Scientist: The target is cysteine desulfurase from Lactobacillaceae: MAYGQKAKLQGDTRTFELSPEIKRYSLRDVGFVESKGGKFTLERSLDPNSPYNQGFKFKMTVTSALDGFKMVTTTANGIKEVNVFKGNNAETHIEQLNYILKDLMDHNIIVEE

The starting antibody Fv, numbered sequentially along each chain, is: VH: QVQLQESGPGLVKPSETLSLTCTVSGFPVSSSSWHWVRQAPGKGLEWLGVIYVFGTTDYNTPFTSRLTISVDTSKNQFSLKLSSVTAADTAVYYCARGTNDILPHWGQGTLVTVSS VL: EIVLTQSPDFQSVTPKEKVTITCRASQSVENFLHWYQQKPDQSPKLLIKHSSKLESGIPSRFSGSGSGTDFTLTINSLEAEDAATYYCQQRGDGIATFGQGTKLEIK

Folding the sequences together gives this model.
């Protein structure tokens, strides 16, 4: 998956763009961690009641220059992309995903197209 | 609803370390950034620094060698230590919750006097 | 460091009048300029965020404007309870700064 100016999660109808007003302190406020090379990565669980971090995750990475990003929903180990809009727990996953996306928008990190 | 309460000694001797704790109620301390701001008597607000969700910090330039902000998740608290204080450090100290570039929630403040 | 300079430092005002307070930044802060009210012996209270957005619960007689380096807080039809010190604040590169404050007293 390549960095871009727009992203759409598997199974979602919404397209998001990186905010032109993005700031490094906003990334830190929501829990992004700066990795080697200066990239910022956020990982959040979509299963609030799952013990041992066994549930699905939301992952987002922003370039060090704050000029590109990617986002994905995955299995707990991060290896396989999943469609969180389907399955037995979709309602719970969608609720958590929407909270995370709203937090990102409230902090001027992404905007919905 | 989040509530913040500063606590610590009101009197500190010169050259010692000023130490304050902010107790957070109604919100997990691990889920936000947290700030310290001070106000010398009759003077304006002076931002001291912030601690972020994963423990990184930013400190205002004059304080980078003297200031430490830390979090204790088990007590739902964050704290301030300011070393080598002088009378110029006498102020009301406020803790505050950060949201993006604003400070929407503040503690009531606590006066710390630096005096022999 | 971005310096915020407020004007005036002090103003004695009459209820019902319009009051204007200014804040000038030493370099552009775009619209990331915020206003706080501090009454005697109280904590600061957020009034206006991002130059012109009124915080929930703040009376509509307060308004803000400006962008770049020049910003204005306006109080239309001042009330006695508005006697306070007002601060502008910004956080451009991660270091926050406040203006020196503007004290309003009611005649």
């Amino acid at each position: 998956m390549a960095y871009g100016q727009k992203a759409k999660l598997q199974g979602d109808t919404r397209t998001f763009e990186l905010s032109p007003e993005i700031k490094r302190y906003s990334l830190r406020d929501v829990g992004f961690v700066e990795s080697k090379g200066g990239k910022f990565t956020l990982e959040r669980s979509l299963d609030p009641n799952s013990p041992y971090n066994q549930g699905f995750k939301f992952k987002m990475t922003v370039t060090s220059a704050l000029d590109g990003f990617k986002m994905v929903t995955t299995t707990a180990n991060g290896i396989k992309e999943v469609n969180v809009f389907k399955g037995n727990n979709a309602e719970t996953h969608i609720e958590q995903l929407n909270y995370i996306l709203k937090d990102l928008m409230d902090h001027n990190i992404i905007v919905e197209e | 609803q989040v509530q913040l309460q500063e606590s610590g000694p009101g009197l500190v001797k010169p050259s010692e370390t000023l130490s304050l704790t902010c107790t957070v109620s109604g919100f997990p301390v691990s889920s936000s950034s947290w700030h310290w701001v001070r106000q010398a008597p009759g003077k304006g607000l002076e931002w001291l620094g912030v601690i972020y969700v994963f423990g990184t910090t930013d400190y205002n330039t004059p304080f980078t060698s003297r200031l430490t902000i830390s979090v204790d998740t088990s007590k739902n608290q964050f704290s301030l230590k300011l070393s080598s204080v002088t009378a110029a450090d006498t102020a009301v100290y406020y803790c505050a919750r950060g949201t993006n570039d604003i400070l929407p929630h503040w503690g009531q403040g606590t006066l710390v006097t630096v005096s022999s | 460091e971005i310096v915020l300079t407020q004007s005036p430092d002090f103003q004695s005002v009459t209820p019902k009048e319009k009051v204007t307070i200014t804040c000038r930044a030493s370099q552009s802060v775009e619209n990331f300029l915020h206003w706080y009210q501090q009454k005697p012996d109280q904590s600061p209270k957020l009034l206006i965020k991002h130059s012109s957005k009124l915080e929930s619960g703040i009376p509509s007689r307060f308004s803000g404007s400006g962008s770049g380096t020049d910003f204005t807080l306006t109080i239309n039809s001042l009330e006695a309870e508005d006697a306070a010190t007002y601060y502008c604040q910004q956080r451009g590169d991660g270091i926050a700064t406040f203006g020196q404050g503007t004290k309003l007293e009611i005649k």

Colleague: All the structures and binding effects we discuss are computed predictions, not laboratory measurements.

Scientist: What does heavy Phe54Pro, in CDR-H2, do?

Colleague: It is predicted to impair binding relative to the starting design, our reference. Phe54 rests against target Gly31 and Val33, whereas the mutant cannot be placed reliably. Proline probably lacks the reach to cover that patch, and it may also distort the loop.

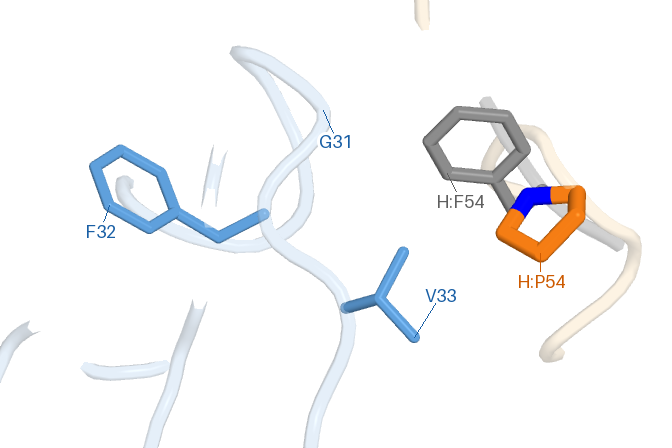
Heavy Phe54Pro near target Gly31, Phe32 and Val33, with the old side chain gray, the new one orange and the target's residues blue. In every panel, a dashed line is a polar contact in that particular model; the discussion ignores those that don't recur across predictions.

Scientist: And heavy Asp58Gly, in the same loop?

Colleague: Predicted affinity falls. Asp58 forms a salt bridge with target Arg28 in the reference. The mutant's pose is uncertain, but glycine has no side chain to pair with that positive charge, which may explain the loss.

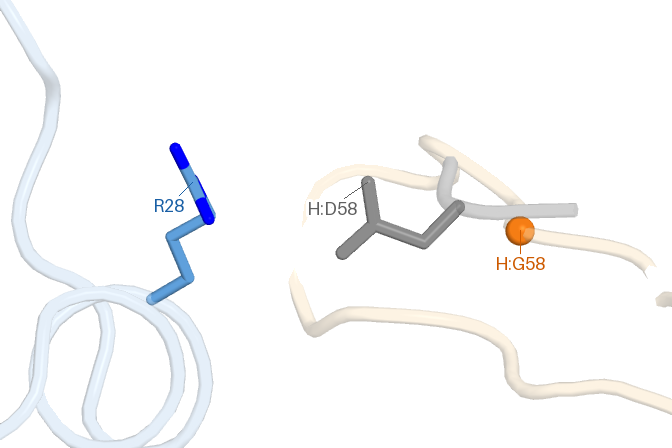
Heavy Asp58Gly beside target Arg28.

Scientist: How does heavy Tyr52Phe fare?

Colleague: The calculation disfavors it. Tyr52, also in CDR-H2, lies against target Tyr25 and Arg28. Phenylalanine keeps the ring and drops only the hydroxyl, yet gives no dependable pose. The hydroxyl seems to matter, though the contacts don't show why.

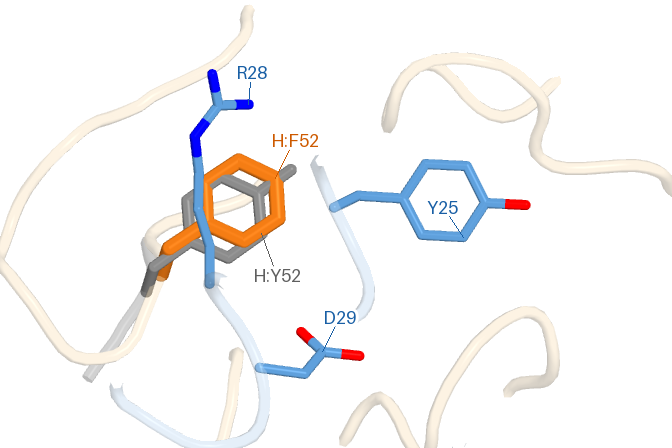
Heavy Tyr52Phe laid onto the reference pose, with target Tyr25, Arg28 and Asp29.

Scientist: What about adding a hydroxyl in CDR-L1, with light Phe32Tyr?

Colleague: The predicted effect is negative. Light Phe32 sits against target Glu21 and Lys23, and the mutant has no trustworthy placement. Perhaps the extra hydroxyl crowds that spot or is buried without a partner.

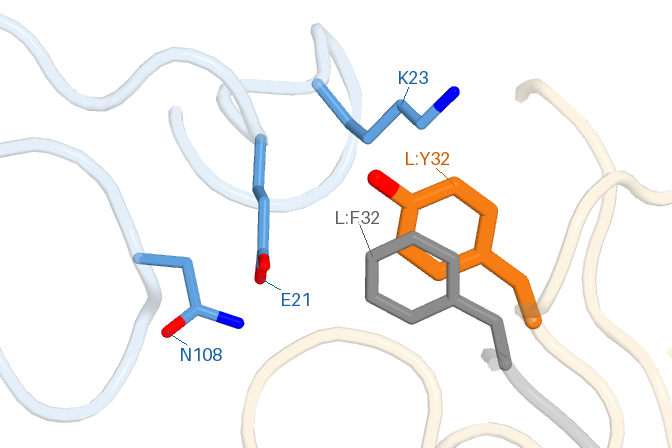
Light Phe32Tyr with target Glu21, Lys23 and Asn108.

Scientist: Suppose heavy Tyr52Glu, heavy Val53His and light Arg91Ile come together?

Colleague: That mutant is predicted to impair binding. In the reference, heavy Tyr52 meets target Tyr25 and Arg28, and heavy Val53 touches target Gly31. Light Arg91, in CDR-L3, lies along target Tyr25 and makes a backbone hydrogen bond to it. The new contacts are unresolved, and no single change can take the blame.

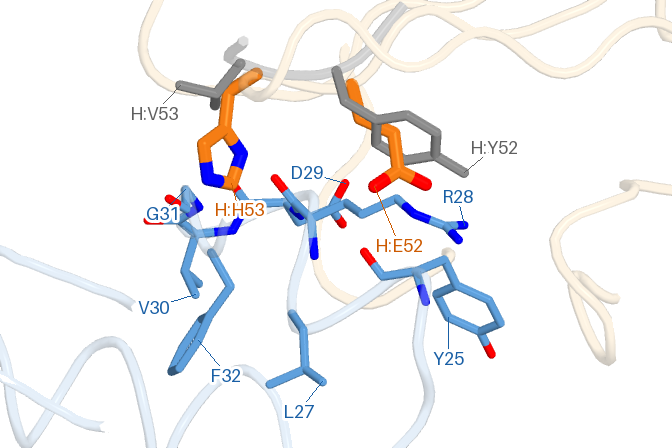
Heavy Val53His and Tyr52Glu laid onto the reference pose, with target Tyr25, Arg28, Asp29 and Gly31 among the residues drawn.

Scientist: What happens with heavy Asp58Gln?

Colleague: It is disfavored, and the complex is not modelled with confidence. Glutamine can hydrogen-bond but cannot replace the salt bridge to target Arg28. Taken with the glycine mutant, this suggests that the reference benefits from a negative charge here.

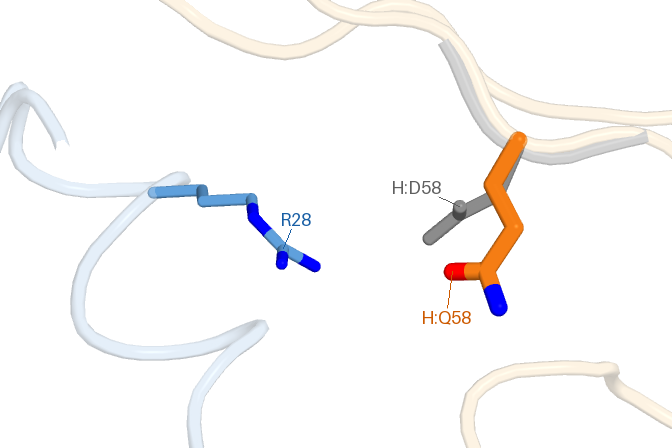
Heavy Asp58Gln superimposed on the reference pose, beside target Arg28.

Scientist: And heavy Tyr52His?

Colleague: Predicted affinity drops, with no reliable pose to inspect. Histidine's smaller, more polar ring may cover target Tyr25 and Arg28 less well. Since phenylalanine also falls short, the position appears to need tyrosine's ring and hydroxyl together.

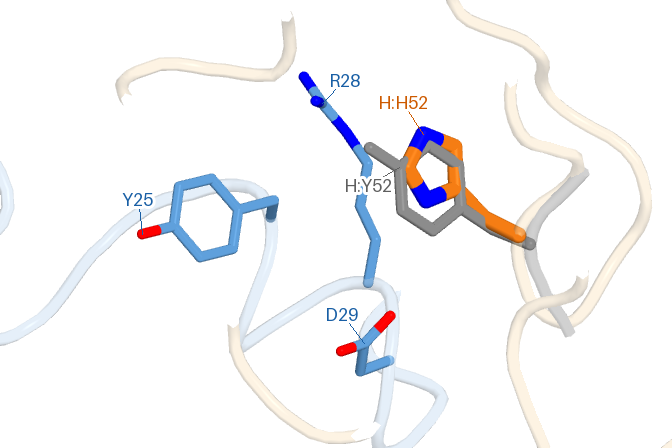
Heavy Tyr52His laid onto the reference pose, with target Tyr25, Arg28 and Asp29.

Scientist: In CDR-L3, what does light Gly92Ser do?

Colleague: Predicted binding is about the same, so the reference stays. Glycine grazes target Tyr25, and serine only brushes Tyr25 and Lys23. Elsewhere, heavy Asn100 gains a hydrogen bond to the backbone of target His107, without an evident net benefit.

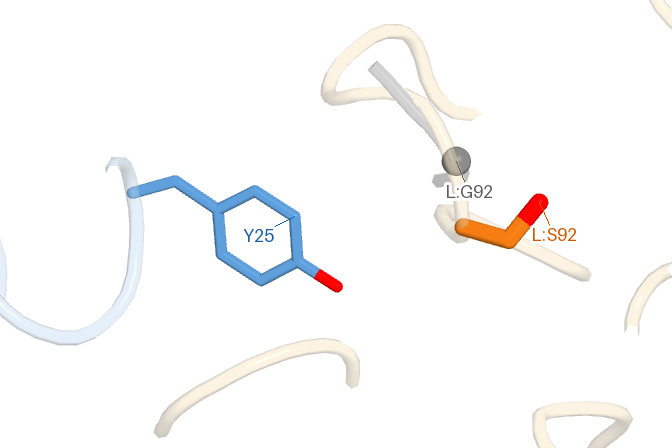
Light Gly92Ser beside target Tyr25.

Scientist: How about heavy Asn100Pro, in CDR-H3?

Colleague: Its predicted effect is negative. Asn100 hydrogen-bonds to target Ser26, makes a backbone hydrogen bond to Asp29 and leans on His107. The mutant's arrangement is unclear, but proline has no backbone NH to donate and restricts the loop's shape, either of which could disrupt those contacts.

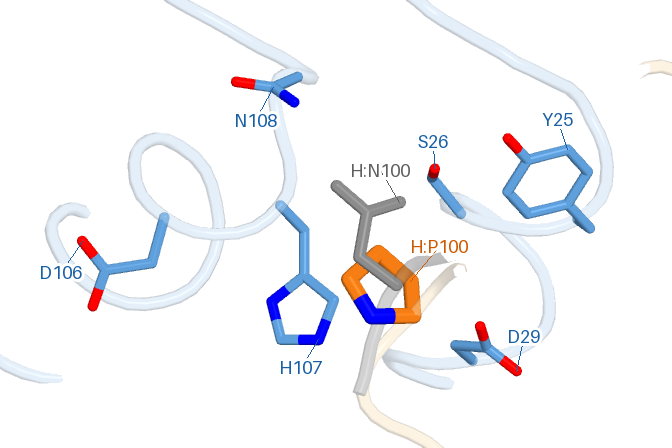
Heavy Asn100Pro among target residues including Ser26, Asp29 and His107.

Scientist: What comes of heavy Val53Ile?

Colleague: Predicted affinity is essentially unchanged, and the reference keeps valine. Valine contacts target Gly31, while isoleucine, one carbon larger, also reaches Val30. The extra carbon seems to fit but adds little here.

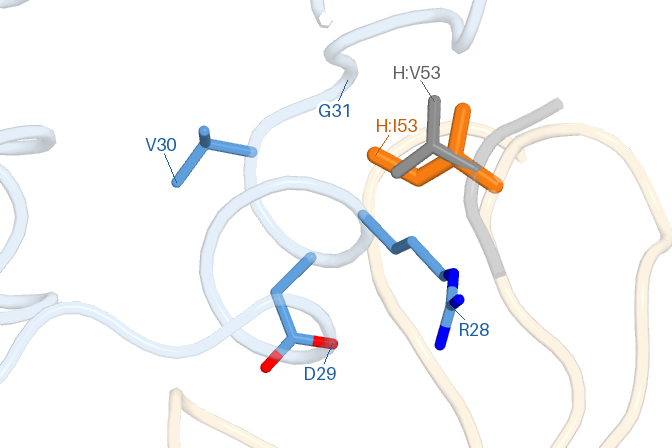
Heavy Val53Ile with target Arg28, Asp29, Val30 and Gly31.

Scientist: And heavy Val53Tyr?

Colleague: The calculation disfavors that one and finds no convincing pose. Valine's contact with target Gly31 puts it close to the target's backbone, where there may be room for isoleucine but not for a bulky ring.

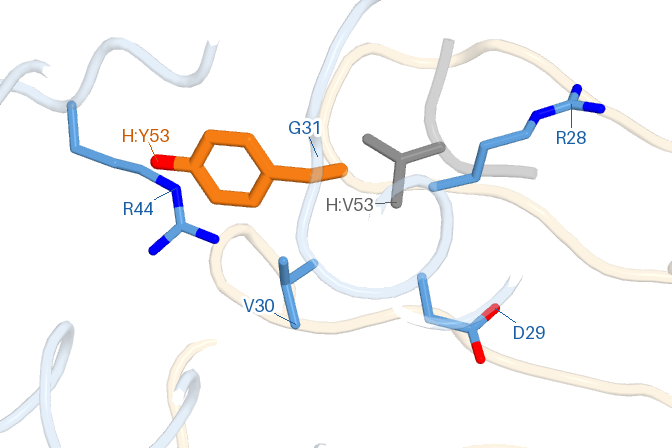
Heavy Val53Tyr with target Arg28 through Gly31, and Arg44.

Scientist: What does light Gly94Glu, in CDR-L3, do?

Colleague: Predicted affinity rises sharply, and this mutant becomes the reference. Glycine skims target Tyr25, and glutamate makes only glancing contact with Arg24, Tyr25 and Arg28. Light Gly92 also gains a backbone hydrogen bond to target Lys23. A negative charge near those arginines plausibly helps, though the direct contacts alone hardly explain so large an effect.

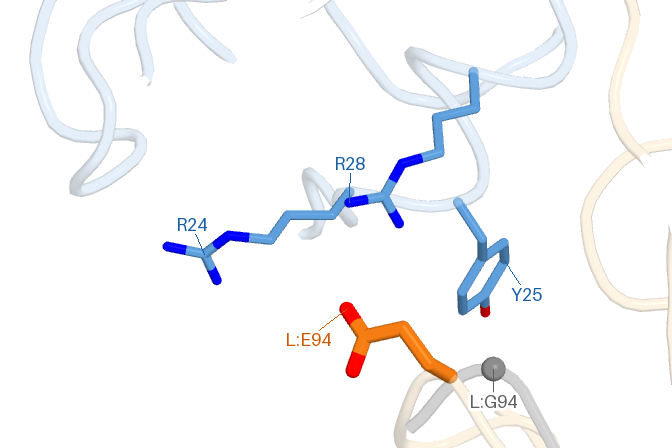
Light Gly94Glu with target Arg24, Tyr25 and Arg28.

Scientist: On that background, how does heavy Gly98Tyr fare?

Colleague: It is predicted to impair binding severely. This CDR-H3 glycine scarcely meets target Asp29. Tyrosine presses against target Tyr25 and Asp29, and heavy Ser33 and Tyr52 also gain packing against Asp29. However, heavy Asn100 loses its hydrogen bonds to target Ser26 and Asp29. The ring probably displaces the loop, trading well-aligned polar contacts for bulk.

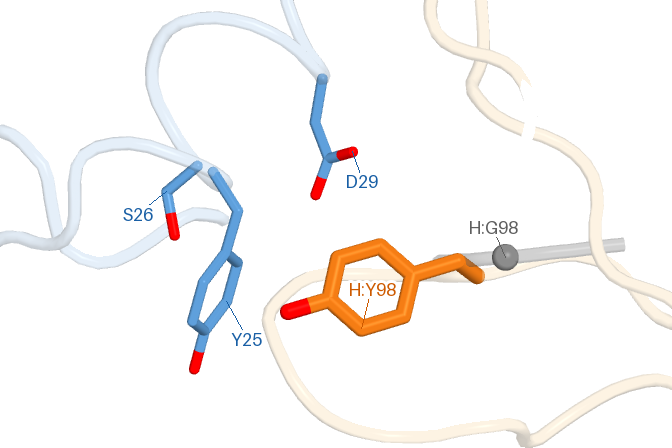
Heavy Gly98Tyr with target Tyr25, Ser26 and Asp29.

Scientist: What about heavy Val53Ile, Thr99His and Asn100Thr together?

Colleague: The predicted effect is positive, and all three join light Glu94 in the new reference. Ile53 spans target Asp29, Val30 and Gly31, where valine meets only Gly31. Thr99 hardly reaches target Asp29, whereas His99 nestles against Asp106 and His107 and hydrogen-bonds to the Asp106 backbone. Thr100 gives up asparagine's bond to target Ser26 but keeps the backbone bond to Asp29 and the contact with His107. Light Asn31 also gains a hydrogen bond to target Glu21. Histidine's longer reach is a plausible contributor, but its share is not isolated.

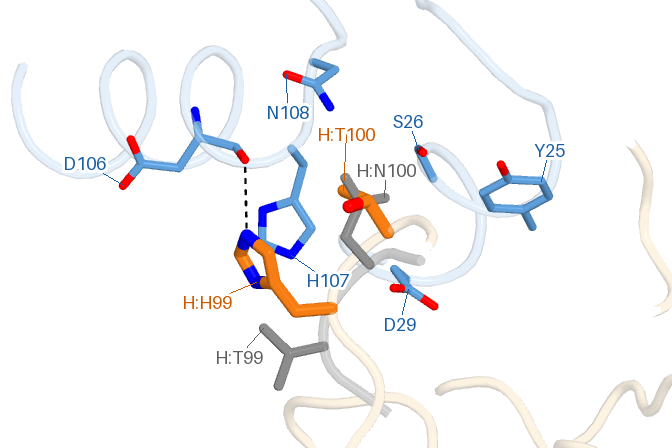
Heavy Asn100Thr and Thr99His among target residues including Ser26, Asp29, Asp106 and His107.

Scientist: And heavy Ser33His combined with light Glu30Tyr and light Asp93Tyr?

Colleague: Predicted affinity falls steeply. In the reference, heavy Ser33 in CDR-H1 hydrogen-bonds to target Asp29, light Glu30 forms a salt bridge with target Lys23, and light Asp93 just brushes target Tyr25. The mutant yields no credible complex. Crowding and the loss of negative charge are both possible causes, and the changes cannot be judged separately.

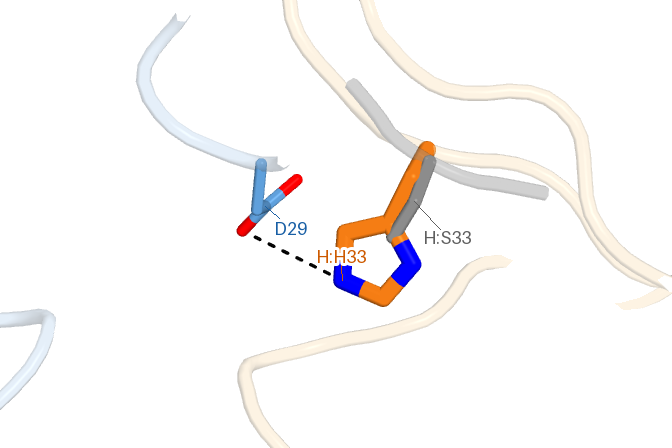
Heavy Ser33His beside target Asp29.

Scientist: What happens with light Arg91Ser?

Colleague: It is strongly disfavored by the calculation. Serine keeps the backbone hydrogen bond to target Tyr25 but loses arginine's packing against it. Heavy His99 also loses its hold on target Asp106. Heavy Asp58 regains its salt bridge to target Arg28, which the current reference lacks, but that does not compensate. Arginine's long side chain probably both covers Tyr25 and helps position the antibody.

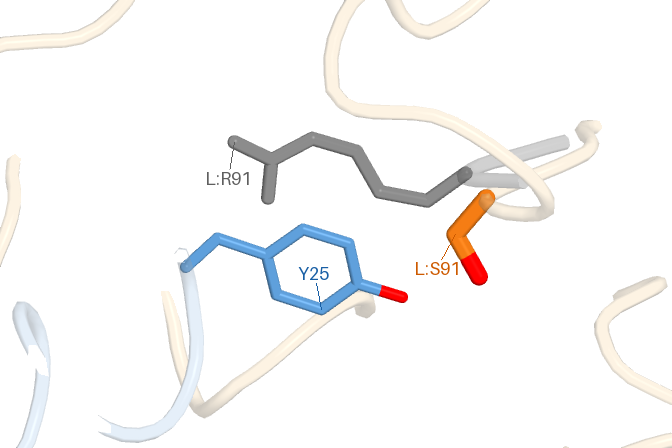
Light Arg91Ser beside target Tyr25.

Scientist: How does heavy Phe54Lys fare?

Colleague: It is predicted to improve binding and becomes the reference. Lysine lies against target Gly31 and Val33, just as phenylalanine does, so an aromatic ring appears unnecessary. Its long hydrocarbon stem may supply the reach that proline lacks while its charged tip stays in water. The unchanged contacts don't explain the gain.

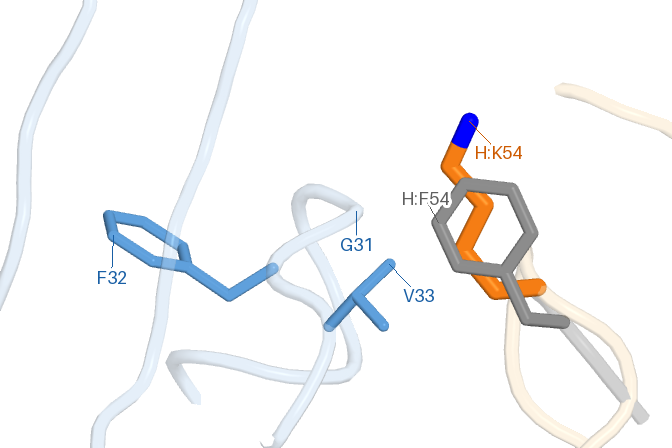
Heavy Phe54Lys with target Gly31, Phe32 and Val33.

Scientist: Which design ranks highest overall?

Colleague: The one carrying light Gly94Glu with heavy Val53Ile, Phe54Lys, Thr99His and Asn100Thr. Its predicted binding is far better than the starting design's, and its interface is modelled with confidence. Its sequence is: VH: QVQLQESGPGLVKPSETLSLTCTVSGFPVSSSSWHWVRQAPGKGLEWLGVIYIKGTTDYNTPFTSRLTISVDTSKNQFSLKLSSVTAADTAVYYCARGHTDILPHWGQGTLVTVSS VL: EIVLTQSPDFQSVTPKEKVTITCRASQSVENFLHWYQQKPDQSPKLLIKHSSKLESGIPSRFSGSGSGTDFTLTINSLEAEDAATYYCQQRGDEIATFGQGTKLEIK

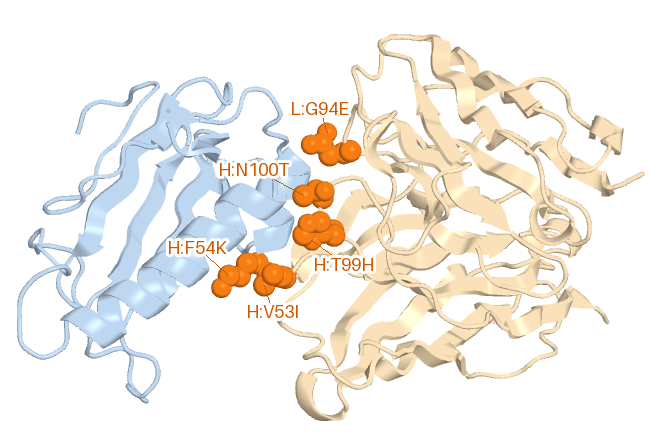
The whole final complex, with the target pale blue, the binder pale orange and the side chains that differ from the start as orange spheres.

Scientist: So what does this target want from a binder?

Colleague: The predictions favor surrounding target Tyr25 with heavy Tyr52, heavy Asp101 and the long side chain of light Arg91. Target Asp29 takes hydrogen bonds from the small heavy Ser33 and the backbone of heavy Thr100, while heavy His99 bonds to target His107 and the Asp106 backbone.

They also favor acidic residues facing the target's basic ones. In the best design, light Glu30 pairs with target Lys23, and light Glu94, rather than heavy Asp58, forms the salt bridge with target Arg28. Light Phe32 covers target Glu21 and Lys23, supported by hydrogen bonds from light Asn31 and the light Gly92 backbone. Around target Gly31, the preference is for a branched aliphatic residue at heavy 53 and a side chain with reach, such as lysine, at heavy 54.

The calculations argue against proline at heavy 54 or 100, tyrosine at heavy 53, heavy 98 or light 32, replacing heavy Tyr52, and shortening light Arg91. Removing the charge of heavy Asp58 is also disfavored, at least in the starting design. Extra packing is not enough to raise predicted affinity, especially when it costs the hydrogen bonds that anchor CDR-H3.